Biochemist: The target is a bacterial DUF386 domain-containing protein: MALAGMLDELIARVKDKKLLPGLQFLQALSPDFMAQKGPGFVGRFEIEEENLFALHQVYATSPESAARFEGHKKYIDLQYILGGEERILLTRLDELEPSVPYDEEKDIAFYKPKVWGEIILKAGMVAVFYPKDLHAPGLSTASGPSIVRKTVVKVRI

The starting antibody Fv, numbered sequentially along each chain: VH: QVQLVESGGGLVQPGGSLRLSCAASGFTFSKYDMSWVRQAPGKGLEWVSAINSDGGSTYYADSVKGRFTISRDNSKNTLYLQMNSLRAEDTAVYYCARSNLGSDDFGVIGVWGQGTLVTVSS VL: QSALTQPASVSGSPGQSITISCTGTSSYDIDTYFLSWYQQHPGKAPKLMIYGVSFRLSGVSNRFSGSKSGNTASLTISGLQAGDEADYYCSSLDESERKLVFGTGTKVEIK

Here is the predicted structure of the unmutated complex.
């Protein structure tokens, strides 16, 4: 099951201590980080080379009809919202075959499962997705489209 | 271990030319934007030039534009700086620099070489 | 002229705290995505200390902290030690020019 909550609360409660360096990186980001960046921005910062790195993104959220479920094999995702809000759809991995095969270089596969639930992430919130936690991120909430400023920390398993 | 080793520095007369090399090891060279940064004796750091990871885009400080050419050979894990029409103010230690932003940008330097001295003097 | 201005030197006694400022010119708004701090000991290459305003890299003492207010970035060193004697540079990217900008540099002296 994916974990989600306010960053400081999740740090205080996390049992998997290998996540702490990535969560602490997110905690150290200033409120105005990426303030000069607009939609379409992507960036990468290496915390510990390929073992721990951040992917920075600014984008407009999409309607649910554009939802694309993804899964990973090599990395745990720490998905942190600096600004805006988004909806992330959840499902259960029950012996599903990918609709788009696993890409070893990008550590990603895509799926078309039934929707099981959702998470609403707002500024200051983080969600943790282990490799088998399928998720469809980047979706608009009931409030409509939002510009999202997100950092995803990739933690190698 | 990640290493950047510069070579090719030395004494040259004004108007002369020099080519600097930087041998990279311990990482996948083709995944990183690279820069040259120089430091005149007793002075601060000055960014000189950058090149994107595949060599397709190059950038230059105004002080060297038209005289210096950055290039890379990803098959040899080597960064180059061709310096022509050298002037006394080009006298500096030249550092090879690797971006910490991977192939996305050169704006943050995570790895530095030890530098090679270029002296332009008659 | 650099678009990022720092004091030429800052001094303090062992155990004290000091702050190094880094101010963008009126025509340059500091880009927080690239805002970084480097330490350089005499005769050595620079070392990246802080990224993204405030993140300390691995191995950097928590005595170092970064912040920004308005168009001024600050590096604070608490509990000054002899090993902190070095030159310190802020940097960011000037997106309009696509040029990496280093601050003018600050020498930290222990007295």
């Amino acid at each position: 099951m994916a974990l989600a909550g306010m960053l400081d609360e999740l740090i205080a409660r996390v049992k998997d201590k290998k996540l702490l360096p990535g969560l602490q990186f997110l905690q150290a980001l200033s409120p105005d980080f990426m303030a000069q960046k607009g939609p379409g921005f992507v960036g990468r910062f290496e915390i510990e080379e390929e073992n721990l790195f951040a992917l920075h993104q600014v984008y407009a959220t999409s309607p649910e009809s554009a939802a694309r479920f993804e899964g990973h094999k090599k990395y745990i995702d720490l998905q942190y919202i600096l600004g805006g809000e988004e909806r992330i759809l959840l499902t259960r991995l029950d012996e599903l075959e990918p609709s788009v095969p696993y890409d070893e270089e990008k550590d990603i596969a895509f799926y078309k499962p039934k929707v099981w639930g959702e998470i609403i992430l707002k500024a200051g919130m983080v969600a943790v997705f282990y490799p088998k936690d399928l998720h469809a991120p980047g979706l608009s909430t009931a409030s409509g489209p939002s510009i999202v400023r997100k950092t995803v920390v990739k933690v190698r398993i | 271990q990640v290493q950047l080793v510069e070579s090719g520095g030395g004494l040259v007369q004004p108007g002369g030319s020099l080519r600097l090399s930087c041998a990279a090891s311990g990482f996948t060279f083709s995944k990183y934007d690279m820069s040259w940064v120089r430091q005149a004796p007793g002075k601060g750091l000055e960014w000189v030039s950058a090149i994107n990871s595949d060599g397709g885009s190059t950038y230059y400080a105004d002080s060297v534009k038209g005289r210096f050419t950055i290039s890379r050979d990803n098959s040899k894990n080597t960064l180059y700086l061709q310096m022509n029409s050298l002037r006394a103010e080009d006298t500096a230690v030249y550092y090879c620099a690797r971006s910490n932003l991977g192939s996305d940008d050169f704006g943050v330097i995570g790895v530095w070489g030890q530098g090679t001295l270029v002296t332009v003097s008659s | 002229q650099s678009a990022l201005t720092q004091p030429a030197s800052v001094s303090g006694s062992p155990g004290q705290s000091i702050t190094i400022s880094c101010t963008g010119t009126s025509s340059y708004d500091i880009d927080t995505y690239f805002l970084s701090w480097y330490q350089q000991h005499p005769g050595k290459a620079p070392k990246l200390m802080i990224y993204g305003v405030s993140f300390r890299l691995s191995g950097v003492s928590n005595r170092f902290s970064g912040s920004k207010s308005g168009n001024t970035a600050s590096l604070t060193i608490s509990g000054l030690q002899a090993g902190d004697e070095a030159d310190y540079y802020c940097s960011s990217l000037d997106e309009s020019e696509r040029k990496l900008v280093f601050g003018t540099g600050t020498k930290v002296e222990i007295k």

Structural biologist: Every structure and binding outcome here is computed, not measured.

Biochemist: The first mutant is heavy-chain N100D + light-chain G52L. N100 contacts target F45 and hydrogen-bonds to E46's backbone; G52 grazes target S30 and F33. What does this do to the complex's strength?

Structural biologist: It is predicted to weaken it greatly, leaving no reliable pose. Aspartate may repel target E46, or leucine may not fit the glycine's space.

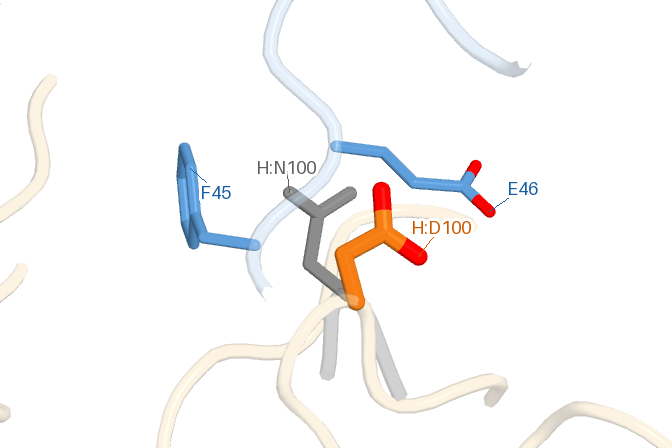
Heavy-chain N100D by target F45 and E46, with old side chain gray, new orange and target residues blue. Only one of the repeated predictions is pictured each time, with dashes for its possible hydrogen bonds; only those that persist from model to model count as bonds in the text.

Biochemist: In light-chain D29H + F55I, D29 skims target Q36, while F55 rests against target F25, A28 and F45. Is binding diminished?

Structural biologist: Yes, in the prediction. H29 makes no lasting contact, and I55 trades target A28 and F45 for L29 and F33. That patch may prefer a ring.

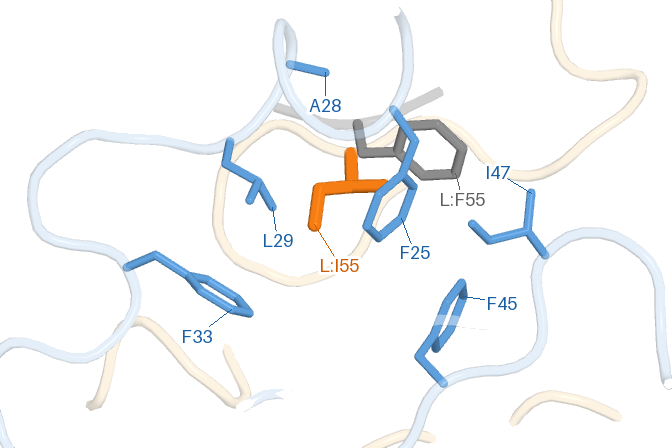
Light-chain F55I by target F25, A28, L29, F33 and F45.

Biochemist: Heavy-chain D104 lies against target G43 and hydrogen-bonds to R44's backbone. After heavy-chain D104Y + light-chain F55Y, at that same ring, how well does it bind?

Structural biologist: Probably far less well, with no credible modelled pose. F55Y only adds a hydroxyl, so I suspect the bulk at 104.

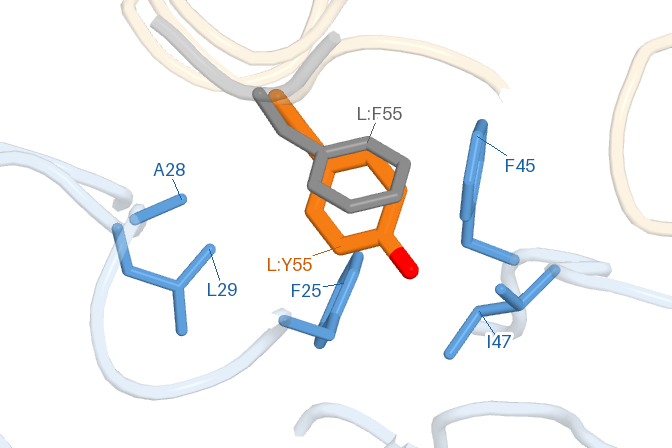
Light-chain F55Y by target F25, A28 and F45.

Biochemist: Light-chain T32 hydrogen-bonds to target D32, M34 and Q36. What does light-chain T32H + F55Y do to the complex?

Structural biologist: It weakens it sharply in the model, and no pose is dependable. Histidine may crowd the target loop, though F55Y remains a suspect.

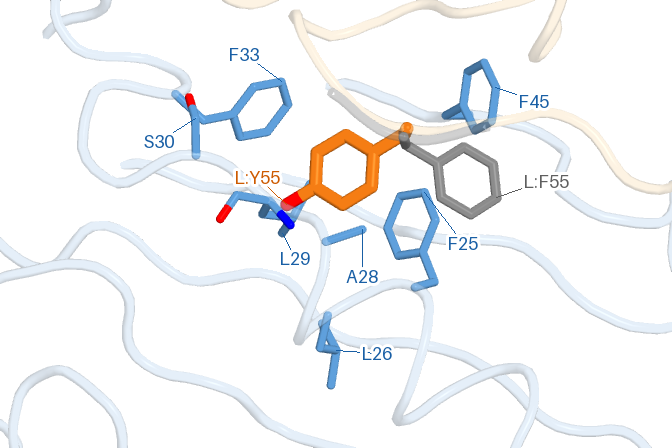
Light-chain F55Y by target F25, L29, F33 and F45.

Biochemist: Heavy-chain L101 touches target F45; light-chain Y51, in the framework, touches target F25, F33 and F45. Does heavy-chain L101Y + light-chain Y51T diminish binding?

Structural biologist: No, predicted binding is about level, and the baseline stays. Y101 shifts to target R44, and T51 keeps only F45. New light-chain contacts with target F33 may compensate.

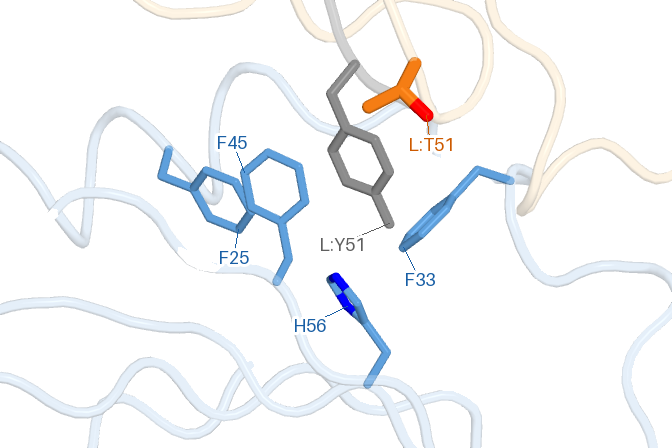
Light-chain Y51T by target F25, F33 and F45.

Biochemist: Heavy-chain R98 forms salt bridges with target E46 and E49. How well does heavy-chain R98M + light-chain G52V, at the grazing glycine, bind?

Structural biologist: Probably much less well; no convincing pose emerges. Methionine cannot pair with those acids, and branched valine may be cramped.

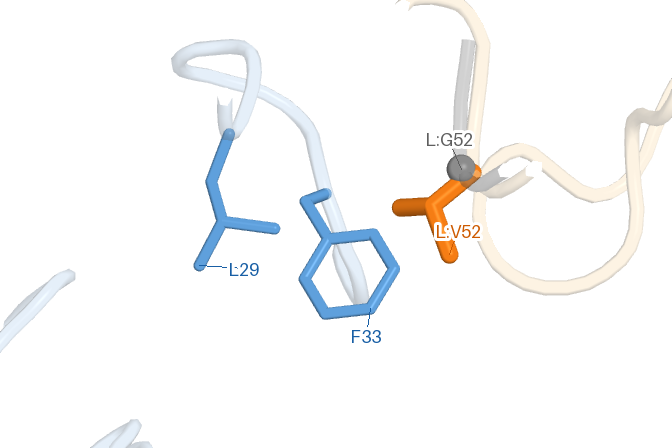
Light-chain G52V by target L29 and F33.

Biochemist: Light-chain Y33 spans target F33, M34, K37, F41 and H56. What does light-chain Y33I + F55V, replacing both rings, do to the complex?

Structural biologist: It is predicted to weaken it severely. I33 retains only target F33 and F41, and V55 swaps F45 for L29. Smaller side chains probably cover these broad patches poorly.

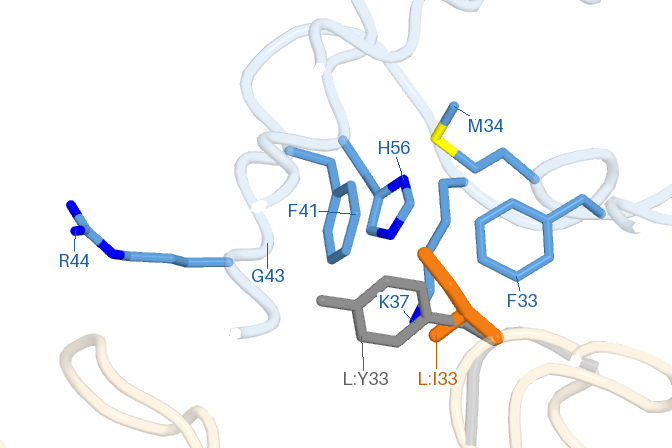
Light-chain Y33I by target F33, M34, K37, F41 and H56.

Biochemist: Light-chain G52N + F55I revisits the glycine and ring flanking target F33 and F45. Is binding diminished?

Structural biologist: Yes, heavily, by prediction. N52 meets target F33, I55 misses F45, and light-chain K68 loses its salt bridge to target D32. Every replacement of G52 accompanies a large drop, suggesting little room, though none comes alone.

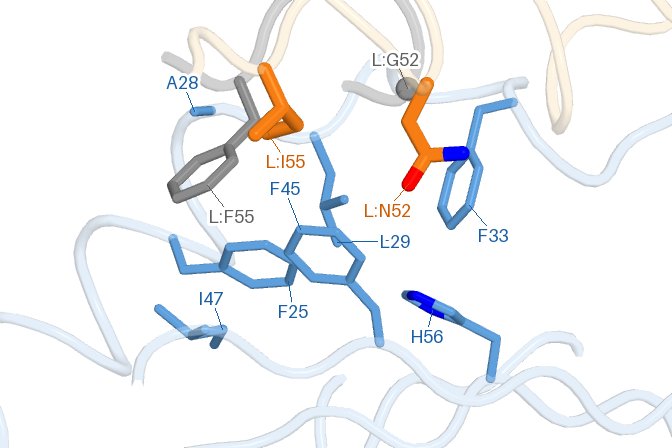
Light-chain G52N + F55I by target F25, L29, F33 and F45.

Biochemist: Heavy-chain K31 brushes target E50, and heavy-chain Y32 hydrogen-bonds to target E46. After heavy-chain K31T + Y32R, how well does it bind?

Structural biologist: Probably about as well, so neither is kept. T31 makes no stable contact, while R32 forms salt bridges with target E46 and E49. These may merely offset what the old residues supplied.

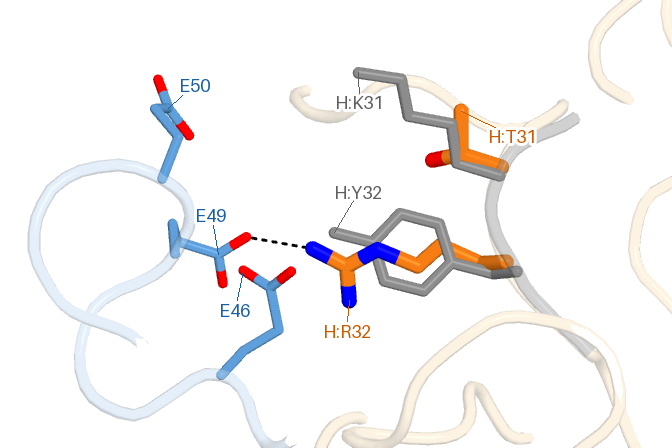
Heavy-chain K31T + Y32R by target E46, E49 and E50.

Biochemist: In heavy-chain L101T + G110Q, L101 touches target F45 and G110 has no regular contact. What happens to the complex?

Structural biologist: It is predicted to strengthen, making this the baseline. T101 moves to target R44, Q110 has no steady partner, and heavy-chain R98 loses its bridge to target E49. These contacts don't explain the gain.

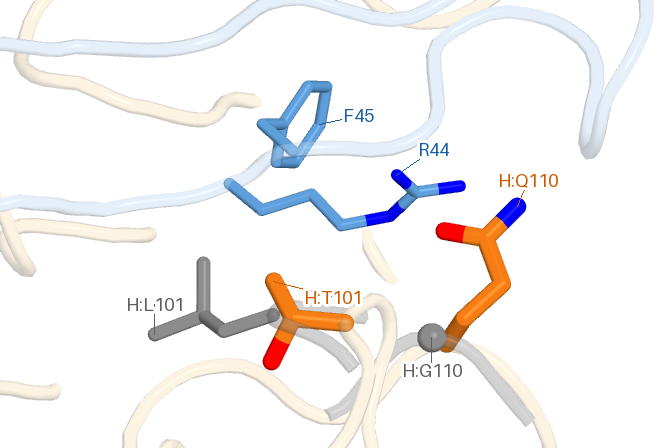
Heavy-chain L101T + G110Q by target R44 and F45.

Biochemist: Heavy-chain S103 has no lasting contact, and light-chain T32 still hydrogen-bonds along the target's D32–Q36 loop. Does heavy-chain S103T + light-chain T32D diminish binding?

Structural biologist: No, modelled binding is enhanced, and both carry forward. T103 stays clear. Light-chain D32 hydrogen-bonds to target S30 and meets F33, while light-chain Y33 gains a backbone bond to target F33. That fit may outweigh the like charge of target D32 nearby.

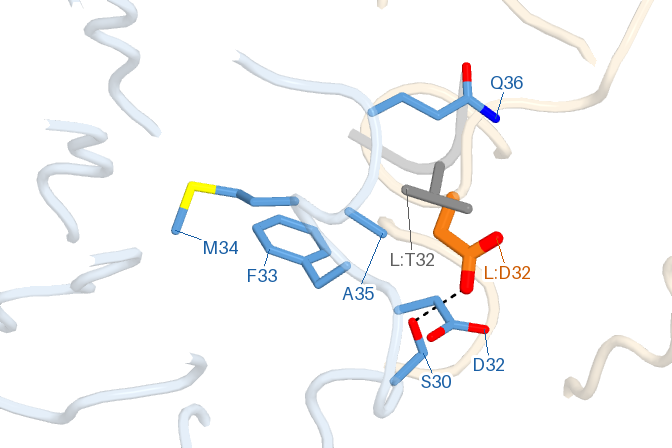
Light-chain T32D by target S30, D32, F33 and Q36.

Biochemist: Next is heavy-chain R98L + light-chain Y33F + F34D + Y51W. R98 now grazes target E46, and F34 grazes target K37. Y33 and Y51 both contact target F33 and H56, among others. How well does this bind?

Structural biologist: Probably far less well, without a trustworthy pose. Tryptophan may be too large and cannot offer Y51's hydroxyl to target H56, but any of the four could be responsible.

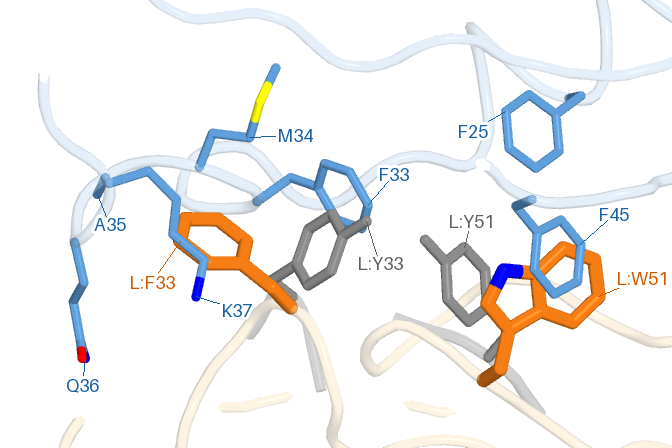
Light-chain Y33F + Y51W by target F25, F33, K37 and F45.

Biochemist: Heavy-chain S53 has no steady contact; light-chain F55 still covers target F25, A28 and F45. What does heavy-chain S53D + light-chain F55Y do to the complex?

Structural biologist: Nothing notable is predicted, so the baseline stands. D53 stays clear and Y55 keeps the same partners. Tyrosine seems tolerated, pointing to heavy-chain D104Y and light-chain T32H in the earlier drops.

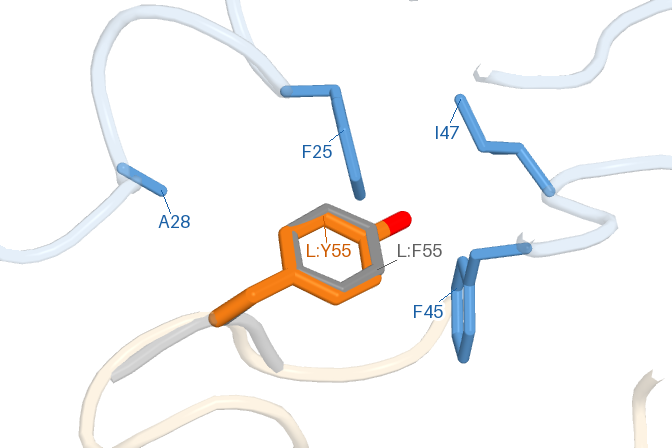
Light-chain F55Y by target F25, A28 and F45.

Biochemist: In heavy-chain D33N + light-chain F55Y + L93Y + E97Q, only F55 starts with steady contacts, on that same patch. Is binding diminished?

Structural biologist: No, it is predicted to improve, and all four join the baseline. Y55 keeps its partners; the others stay clear. Heavy-chain R98 regains target E49, and heavy-chain T103 meets target G43 and R44. Loop rearrangement may help, as may shedding two acids against an acidic site, but no change is isolated.

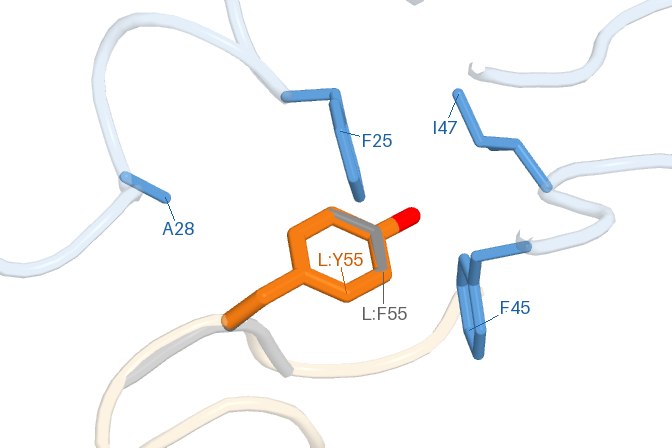
Light-chain F55Y by target F25, A28 and F45.

Biochemist: Heavy-chain Q110 now contacts target F45 and hydrogen-bonds to E46's backbone; light-chain S54 hydrogen-bonds to the backbone of target A28 and S30. After heavy-chain Q110G + light-chain S54I, how well does it bind?

Structural biologist: Probably much less well. G110 loses those contacts, and I54 only skims the target. Neither has a side chain able to hydrogen-bond, which likely matters.

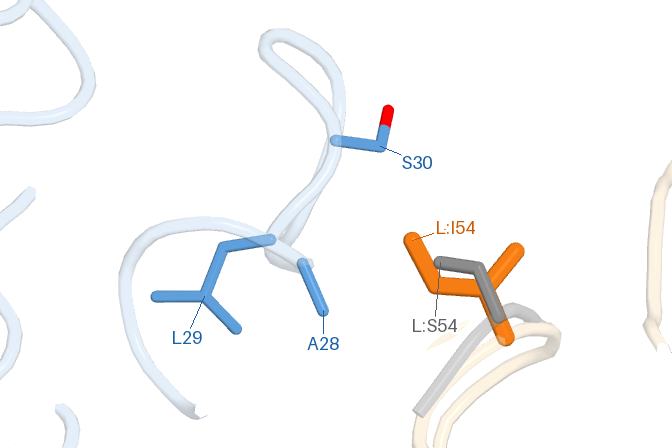
Light-chain S54I by target A28, L29 and S30.

Biochemist: Which design is best overall?

Structural biologist: The standing baseline, heavy-chain D33N + L101T + S103T + G110Q + light-chain T32D + F55Y + L93Y + E97Q. It is predicted to bind far better than the start, with a confident interface: VH: QVQLVESGGGLVQPGGSLRLSCAASGFTFSKYNMSWVRQAPGKGLEWVSAINSDGGSTYYADSVKGRFTISRDNSKNTLYLQMNSLRAEDTAVYYCARSNTGTDDFGVIQVWGQGTLVTVSS VL: QSALTQPASVSGSPGQSITISCTGTSSYDIDDYFLSWYQQHPGKAPKLMIYGVSYRLSGVSNRFSGSKSGNTASLTISGLQAGDEADYYCSSYDESQRKLVFGTGTKVEIK

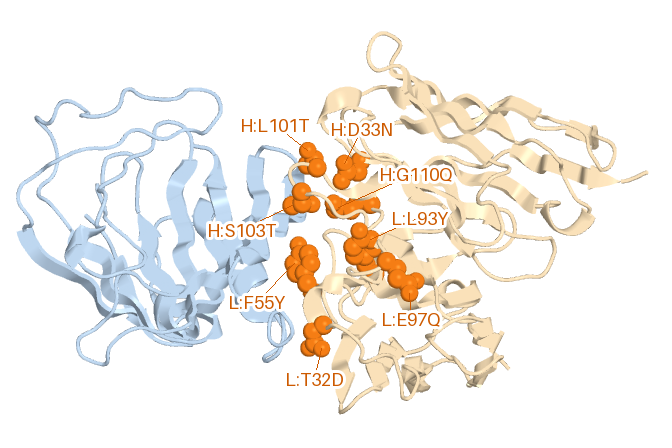
The final complex, target pale blue and binder pale orange, with changed side chains as orange spheres.

Biochemist: What does this target want from a binder?

Structural biologist: The predictions favor aromatic rings at light-chain 33 and 55, covering target F33 and F41, and F25 and F45, respectively. Light-chain Y51 joins them but seems more replaceable. They favor hydrogen bonders at light-chain D32 and S54 near target S30, and heavy-chain Q110 by target E46. The best design also pairs heavy-chain R98 with target E49, and light-chain D31 and E95 with target K37.

On evidence from combined changes, they disfavor enlarging light-chain G52, aliphatic residues at light-chain 33, 54 or 55, rings at light-chain 32 or heavy-chain 104, an acid at heavy-chain 100, and removing heavy-chain R98's charge.